Substitutions in an antibody Fv against an Spx/MgsR family transcriptional regulator

The target, an Spx/MgsR family transcriptional regulator, has this sequence: MLKVYGIKNCNSMKKAFDLLNELGLQYEFHDYKKQGIDAESVKKWLDEKGADLILNKKGTTWKKLSEQEQQHALASEENLIETLVNHTSMIKRPVITDGTVKVVGFDEAQIRALK

The starting antibody Fv has these sequences: VH: EVQLLESGGRLVQPGGSLTLSCAASGFIVSLIPMSWLRQAPGKGLEWVSGINPEDGTTYYAASVKGRFTISRDNSKNTLYLQMNSLTADDTAVYYCAKLIRENGKLGGLTYWGQGTLVTVSS VL: DIQMTQSPSTLSASVGDRVNITCRASQSISNYLAWYQQKPGKAPKFLMYKASTLHTGVPSRFSGSGSGTEFTLTISSLQPDDFATYYCQHSYDPFFTFGQGTKVEIK

Computed backbone of the complex, before any changes:
């Protein structure tokens, strides 16, 4: 069973849902706004894919941080996990898993490969 | 490492005002849920106020709502508690604390400062 | 507000004893409960959250159990360092409340 993590009102999420439905893939949606995220999941994602893939540096939430705040968040995995758990908008969306992370962000080719 | 240092506690007269400060190191106040707590001499712990880092929403215990204001200064990495209309019931050691969050819920007050004493007496 | 009631208020015990402290909530709080240890003149020390998840560095002789309205802190073999006052606290909503405390004293 695929799990899709993100929020409902986002262009990347709409594209991902539309493509998953087109492909006939079944999935469970995890809504960050309703359910948050736990540190264990974020740690697993960072261990599997790395901060460059998981962290949404292009979003306004990350860009509002001072250079010192950004440096602190990136200084260790523990700091980054804590930052992301408290600011889920800084996590790229969607994150799609099936036991392990399969897709980070909208990527049509990677989503089609889930079939 | 994580350190929290409260300051500003002193003797004040009833009806007076006071601002407490909590200087933080080892983490960034603007990114983390924070709270103020207090403990009257010989009494138990009482939560006073909290702030959600994500949207800035503030929360207050009924005993202080309308009189106290929690705020932060991100350039100084400092949390504040502005206390107005003080009464003898506000006499306590005041602590600031860092919270853990998991699955959107606040979990616990993981690190505490040493506390600062506020005495409200004529 | 959610009220938290601890029992007993005071507990006398010897080193090596198994100690149980109970915390009851006025409504269900699922597992959103934390425990703290406090010694005189010191700030509280965080022990665990989610009823049973130990904070880093807390000795394994401390354990927690329960959900809903009733929770227990257990110290499996009391050590000299464990004589202190213990507080429970709910985090079910943003308006936290603490139990009144349980003082663990030397018998």
């Amino acid at each position: 069973m695929l799990k899709v993590y993100g929020i409902k009102n986002c262009n990347s999420m709409k594209k991902a849902f539309d493509l998953l439905n087109e492909l006939g893939l079944q999935y469970e949606f995890h809504d960050y706004k309703k359910q948050g995220i736990d540190a264990e999941s974020v740690k697993k994602w960072l261990d599997e894919k790395g901060a460059d893939l998981i962290l949404n540096k292009k979003g306004t939430t990350w860009k509002k941080l001072s250079e010192q705040e950004q440096q602190h968040a990136l200084a260790s995995e523990e700091n980054l996990i804590e930052t992301l758990v408290n600011h889920t908008s800084m996590i790229k969306r969607p994150v799609i898993t099936d036991g392990t992370v399969k897709v980070v962000g909208f990527d049509e080719a990677q989503i089609r490969a889930l079939k | 490492e994580v350190q929290l240092l409260e300051s500003g506690g002193r003797l004040v007269q009833p009806g007076g005002s006071l601002t407490l400060s909590c200087a933080a190191s080892g983490f960034i106040v603007s990114l983390i849920p924070m709270s103020w707590l207090r403990q009257a001499p010989g009494k138990g712990l009482e939560w006073v106020s909290g702030i959600n880092p994500e949207d800035g929403t503030t929360y207050y215990a009924a005993s202080v709502k309308g009189r106290f204001t929690i705020s932060r200064d991100n350039s100084k990495n400092t949390l504040y508690l502005q206390m107005n209309s003080l009464t003898a019931d506000d006499t306590a050691v005041y602590y600031c604390a860092k919270l853990i969050r998991e699955n959107g819920k606040l979990g616990g007050l993981t690190y505490w400062g040493q506390g600062t004493l506020v005495t409200v007496s004529s | 507000d959610i009220q938290m009631t601890q029992s007993p208020s005071t507990l006398s015990a010897s080193v090596g004893d198994r100690v149980n402290i109970t915390c009851r909530a006025s409504q269900s709080i699922s597992n959103y409960l934390a425990w703290y240890q406090q010694k005189p003149g010191k700030a509280p020390k965080f022990l665990m959250y989610k009823a049973s998840t130990l904070h880093t560095g807390v000795p394994s002789r401390f354990s927690g159990s329960g959900s809903g309205t009733e929770f227990t802190l257990t110290i499996s073999s009391l050590q000299p360092d464990d004589f202190a006052t213990y507080y429970c606290q709910h985090s079910y909503d943003p308006f936290f409340t603490f139990g009144q405390g349980t003082k663990v004293e030397i018998k």

Heavy- and light-chain residues carry the prefixes H: and L:, and target residues carry none. Numbering runs sequentially along each chain, without an antibody numbering scheme. All structures and binding changes are computed predictions, not measurements.

The site is largely helical and takes in target residues 32 to 39, Leu65 to His72, and Glu82 to Ser89. Initially, CDR-H1 lies across Leu65, Glu69, His72, Glu82, Asn86 and His87, while CDR-H2 meets His87. In CDR-H3, H:Lys98 forms a salt bridge with Glu82, H:Arg101 hydrogen-bonds to Asn86, and the tip of the loop reaches Ile37 and Asp38. Each variant is built on the best design so far, the incumbent, and compared with it.

Given H:I28F+H:K105R, the starting antibody is predicted to bind the target better. H:Ile28 rests against Glu69 and His72, and the larger phenylalanine extends this contact to Gln68. Neither lysine nor arginine at 105 makes a lasting target contact, while H:Arg101 gains a hydrogen bond to the Val85 backbone. The broader aromatic surface is a plausible cause, although the pair is not separated. Both substitutions are carried forward.

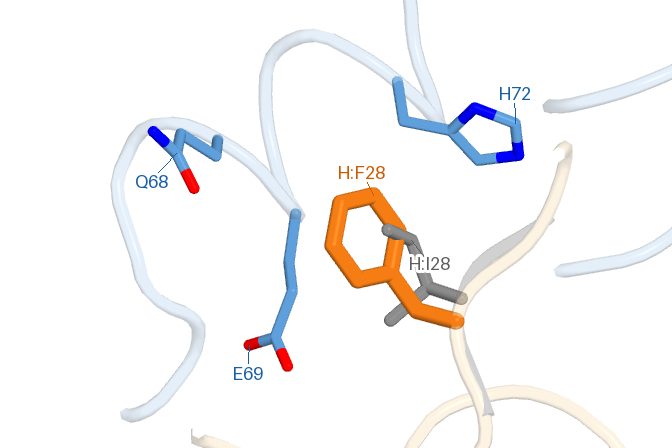
H:I28F is shown beside Gln68, Glu69 and His72, with the old side chain gray, the new one orange and target residues blue. The close-ups each come from a single predicted structure, whose polar contacts are dashed; the text follows the consensus of the predictions, so the two can differ.

When H:G26L+H:F27I+H:P53R is modeled, the complex is greatly destabilized. Positions 26 and 27 only graze His72 before and after. H:Pro53 sits against His87, whereas the arginine finds no stable partner. Losing that contact may matter, as may replacing glycine and proline, which both shape loop backbones. The incumbent stands.

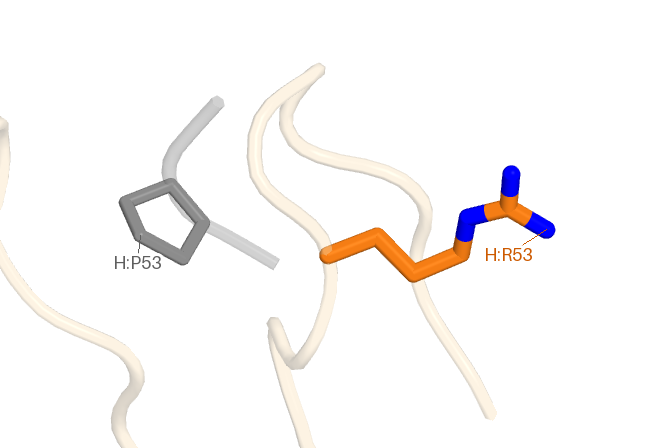
H:P53R is shown with the old binder laid onto the new pose and no target residue near enough to draw.

The predicted verdict on H:I32Q is that binding worsens. Glutamine exchanges the isoleucine's packing against Glu82 for hydrogen bonds to Glu82 and Asn86. These may not repay the cost of stripping water from a longer, polar side chain, and the substitution is dropped.

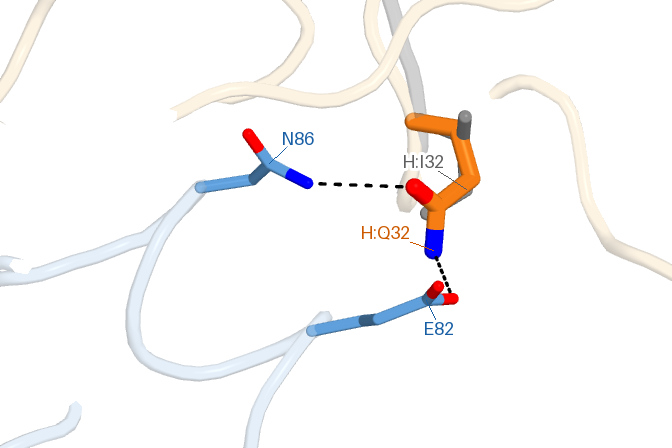
H:I32Q is shown with Glu82 and Asn86.

Against the target, H:R101Q+H:T110N is expected to make a worse binder. H:Arg101 both contacts and hydrogen-bonds to Val85 and Asn86, but the shorter glutamine only leans on Asn86. Position 110 has no persistent contact in either form, so the lost reach of arginine is the likelier explanation. Neither substitution is kept.

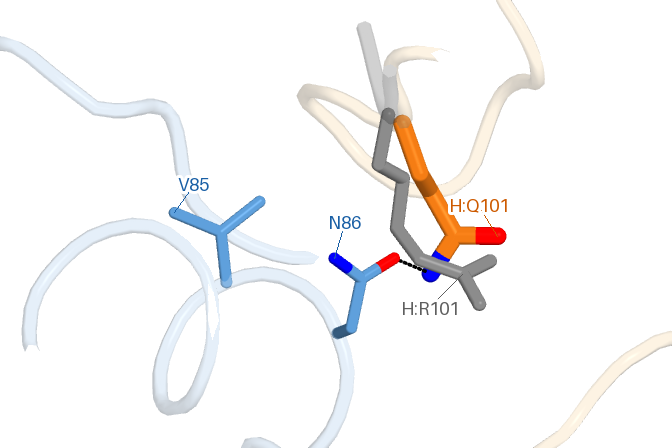
H:R101Q is shown with Val85 and Asn86.

The sequence containing H:F28L is predicted to bind more loosely and is set aside. Leucine still meets Glu69 and His72 but misses Gln68, as the original isoleucine does. This single substitution suggests that the phenylalanine ring offers a reach that these aliphatic side chains lack.

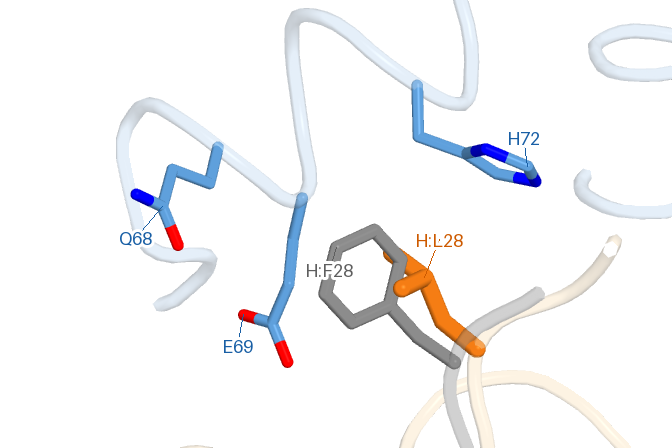
H:F28L is shown with Gln68, Glu69 and His72.

Set against the incumbent, the H:S30R+H:L31F+H:N103T variant is a weaker predicted binder. H:Arg30 replaces the serine's hydrogen bond to Glu69 with a salt bridge. H:Phe31 keeps the leucine's contact with Leu65 and spreads onto Glu69, His72, Thr83 and His87, its backbone hydrogen bond moving from His87 to Asn86. Position 103 remains marginal, near Gln35 and Asp38. The richer contacts do not explain the decline, though neighboring bulky residues might strain the loop. The variant is discarded.

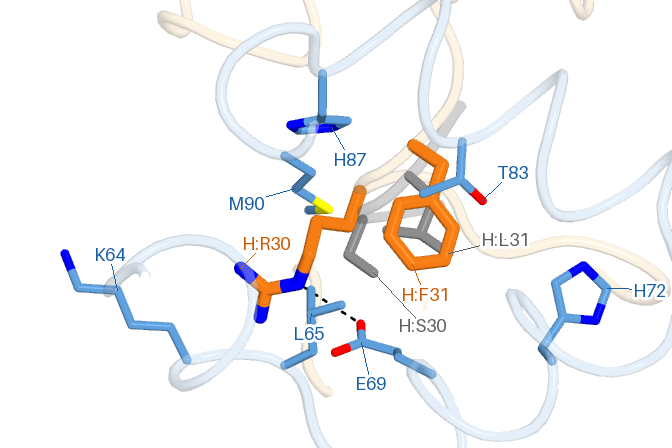
H:L31F and H:S30R are shown with target residues including Leu65, Glu69, His72, Thr83 and His87.

If the incumbent is given H:P33N, it is expected to bind worse. Asparagine hydrogen-bonds to Asn86, where proline simply packs, but the hydrogen bonds from the H:Leu31 backbone to His87 and from H:Arg101 to Asn86 disappear. The rigid proline may help position its neighbors, and it stays.

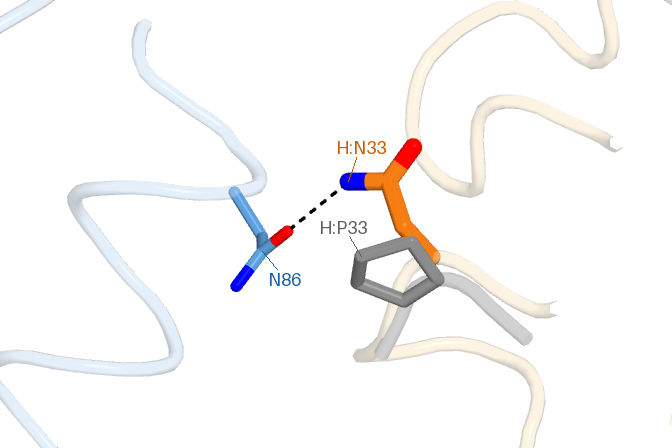
H:P33N is shown with Asn86.

When H:I32V is modeled, the complex is stabilized. Valine retains the contact with Glu82 despite being one carbon smaller. The H:Leu31 backbone bond to His87 and the H:Arg101 bond to Val85 are lost, so the contacts do not account for the gain. Together with the glutamine result, it suggests that a compact nonpolar residue fits best. This variant becomes the incumbent.

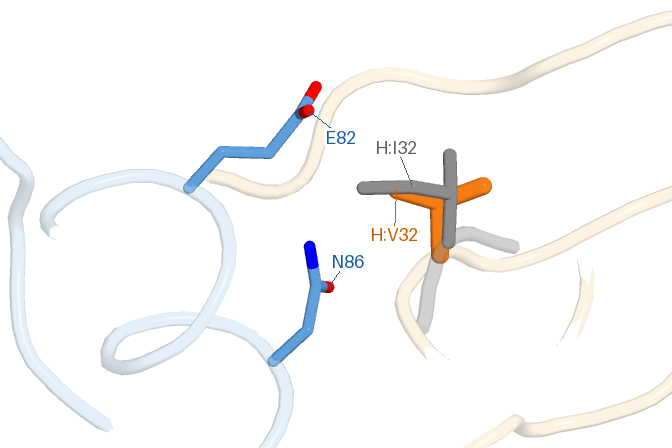
H:I32V is shown with Glu82 and Asn86.

For H:F27Y+H:F28E, the computed verdict is much worse binding. Tyrosine at 27 only brushes His72, as phenylalanine does. Glutamate at 28 keeps the ring's partners and hydrogen-bonds to Gln68, but brings a negative charge close to Glu69. Repulsion and the missing ring probably both contribute, and the pair is rejected.

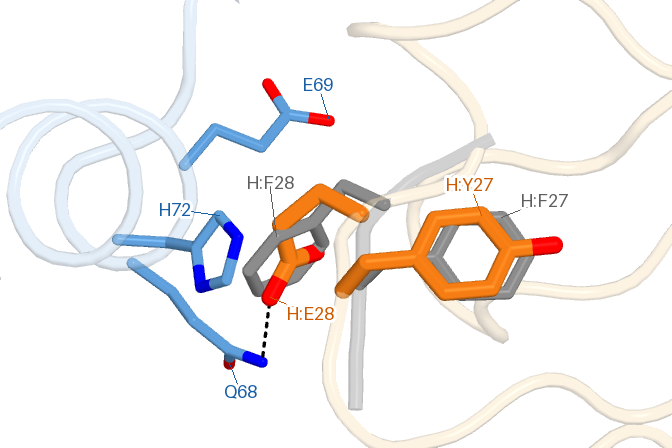
H:F28E and H:F27Y are shown with Gln68, Glu69 and His72.

H:L31I+H:E54L makes for a worse predicted binder. Isoleucine at 31 contacts Thr83 instead of Leu65 and gains a backbone hydrogen bond to His87. Leucine at 54 still touches His87 but cannot reproduce the glutamate's hydrogen bonds to Ser89. H:Ser30 also loses its backbone bond to His87, and H:Pro33 its contact with Asn86. Either substitution could be responsible, and neither is kept.

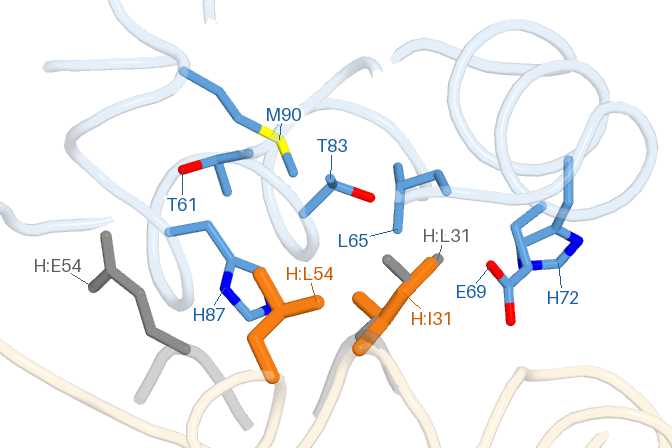
H:L31I and H:E54L are shown with target residues including Leu65, Thr83 and His87.

The sequence containing H:F28R is expected to bind far more loosely. Arginine lies against Glu69 and His72, loses Gln68, and forms no salt bridge despite the nearby acid. With either charge faring badly here, the patch appears to prefer a flat, uncharged surface. Phenylalanine remains.

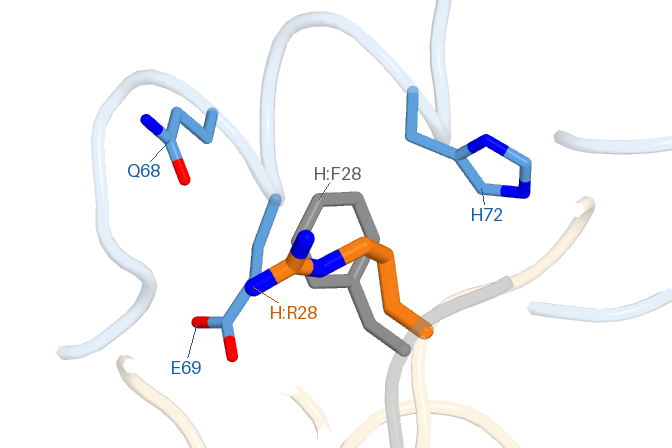
H:F28R is shown with Gln68, Glu69 and His72.

The H:T57K variant is predicted to be about equivalent to the incumbent. Neither threonine nor lysine at this CDR-H2 position holds a contact with the target, so the added charge presumably has little to act on. It is not adopted.

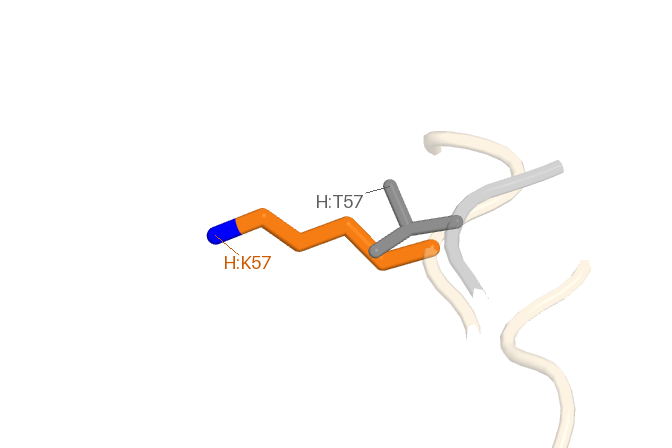
H:T57K is shown with no target residue close enough to draw.

Given H:G104N+H:G107L+L:F96L, the antibody is predicted to bind better. H:Gly104 only skims Gln35, Gly36 and Ile37, whereas asparagine settles against Gln35 and hydrogen-bonds to the backbone of Lys33 and Lys34. An amide suits this helix end, where backbone carbonyls are typically exposed. H:Glu102 also gains contact with Asp38 and Ala39, including a hydrogen bond to the Ala39 backbone, while H:Arg101 loses its bond to Asn86. The other substituted positions have no lasting target contact but could reshape CDR-H3, so the credit cannot be assigned to asparagine alone. All three enter the incumbent.

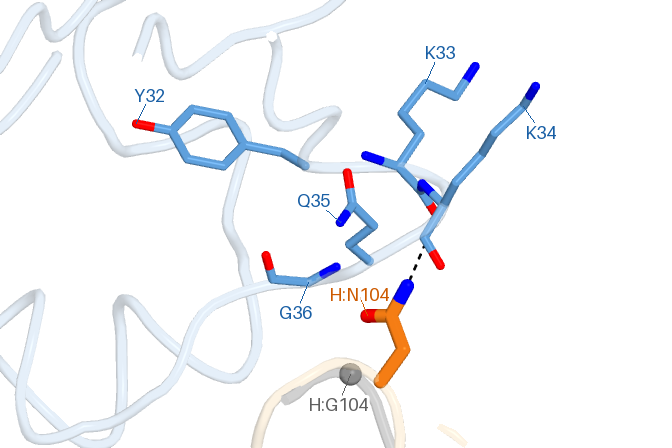
H:G104N is shown with Tyr32, Lys33, Lys34, Gln35 and Gly36.

When H:F27S+H:V32A is modeled, the complex is essentially unaffected. Position 27 stays at the fringe of His72, and alanine reduces the valine's packing to a faint contact with Glu82 and Asn86. New contacts from H:Leu31 and H:Glu54 to Asn86 may offset this and the lost bond between H:Asn104 and Lys34. Small residues seem tolerated at 32, but the incumbent is retained.

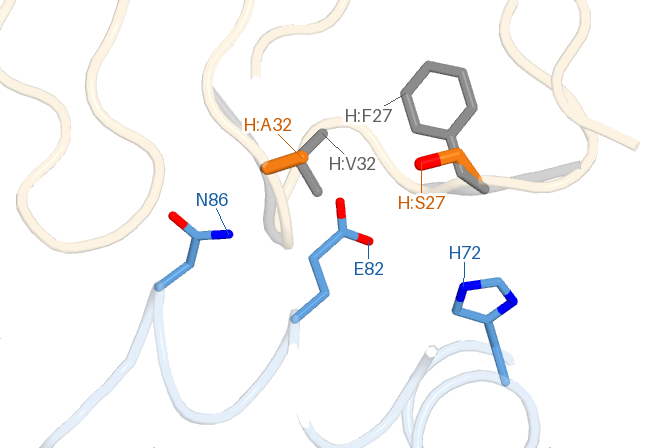
H:V32A and H:F27S are shown with His72, Glu82 and Asn86.

The predicted verdict on H:F27T+H:L31H+H:P53T is far worse binding. H:Thr27 remains peripheral. H:His31 gives up Leu65 and His87 for Glu69 and a backbone hydrogen bond to Asn86, and H:Thr53 leaves His87 while bonding to the Asn86 backbone. Polar contacts seem a poor exchange for nonpolar cover of His87, although no substitution is isolated. None is kept.

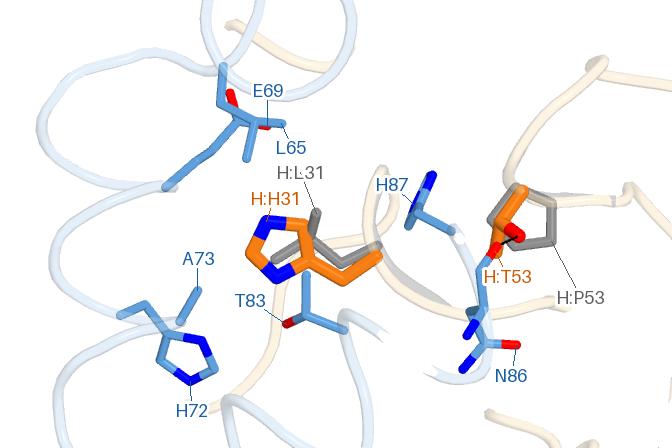
H:L31H and H:P53T are shown with target residues including Leu65, Glu69, Asn86 and His87.

H:N103L is expected to make an essentially unchanged binder. Leucine loses the asparagine's hydrogen bond to the Asp38 backbone, but still touches Asp38 and adds packing against Ile37. The main-chain hydrogen bond with Ile37 survives and may matter more than the side chain. Asparagine is retained.

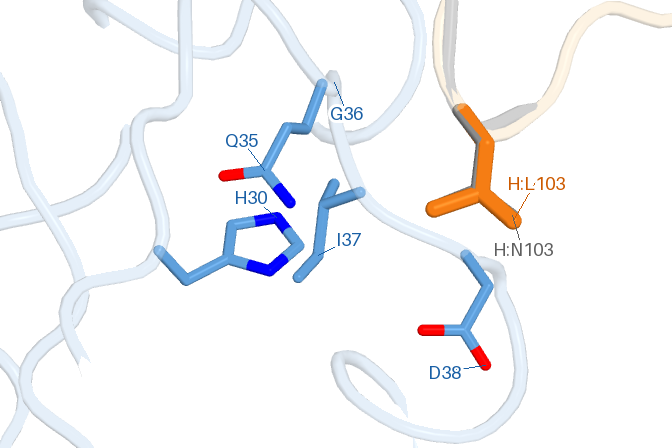
H:N103L is shown with target residues including Gln35, Gly36, Ile37 and Asp38.

The best design overall carries H:I28F+H:I32V+H:G104N+H:K105R+H:G107L+L:F96L. It is predicted to bind far better than the starting antibody, with a confidently modeled interface.

Its sequences are: VH: EVQLLESGGRLVQPGGSLTLSCAASGFFVSLVPMSWLRQAPGKGLEWVSGINPEDGTTYYAASVKGRFTISRDNSKNTLYLQMNSLTADDTAVYYCAKLIRENNRLLGLTYWGQGTLVTVSS VL: DIQMTQSPSTLSASVGDRVNITCRASQSISNYLAWYQQKPGKAPKFLMYKASTLHTGVPSRFSGSGSGTEFTLTISSLQPDDFATYYCQHSYDPFLTFGQGTKVEIK

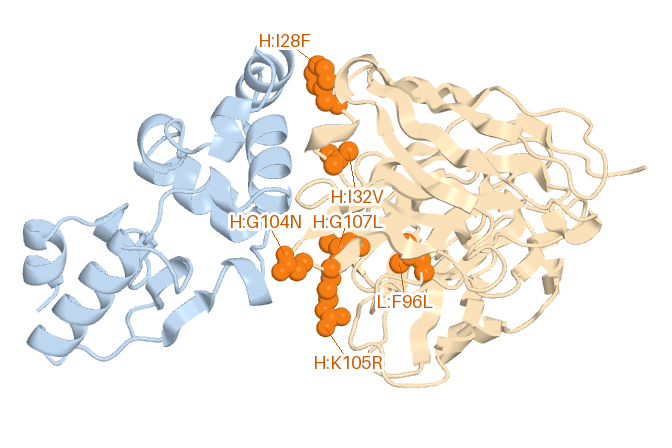
The whole final complex is shown with the target pale blue, the binder pale orange, and side chains that differ from the start as orange spheres.

For this target, the predictions favor a heavy-chain interface with phenylalanine at position 28 covering Gln68, Glu69 and His72, and a small nonpolar residue at 32, preferably valine, against Glu82. They favor proline at 33 beside Asn86 and, on evidence from combined substitutions, H:Leu31 and H:Pro53 around His87, with H:Ser30, H:Glu54 and H:Arg101 left in place. The salt bridge from H:Lys98 to Glu82 persists but is untested. The tip of CDR-H3 appears best suited to hydrogen bonding with the target backbone from Lys33 to Ala39, with asparagine at 104 and either asparagine or leucine at 103. The predictions discourage charge at 28, added bulk at 30 and 31 together, and trading compact nonpolar packing at 31, 32, 33 or 53 for polar side chains, even when these form new hydrogen bonds.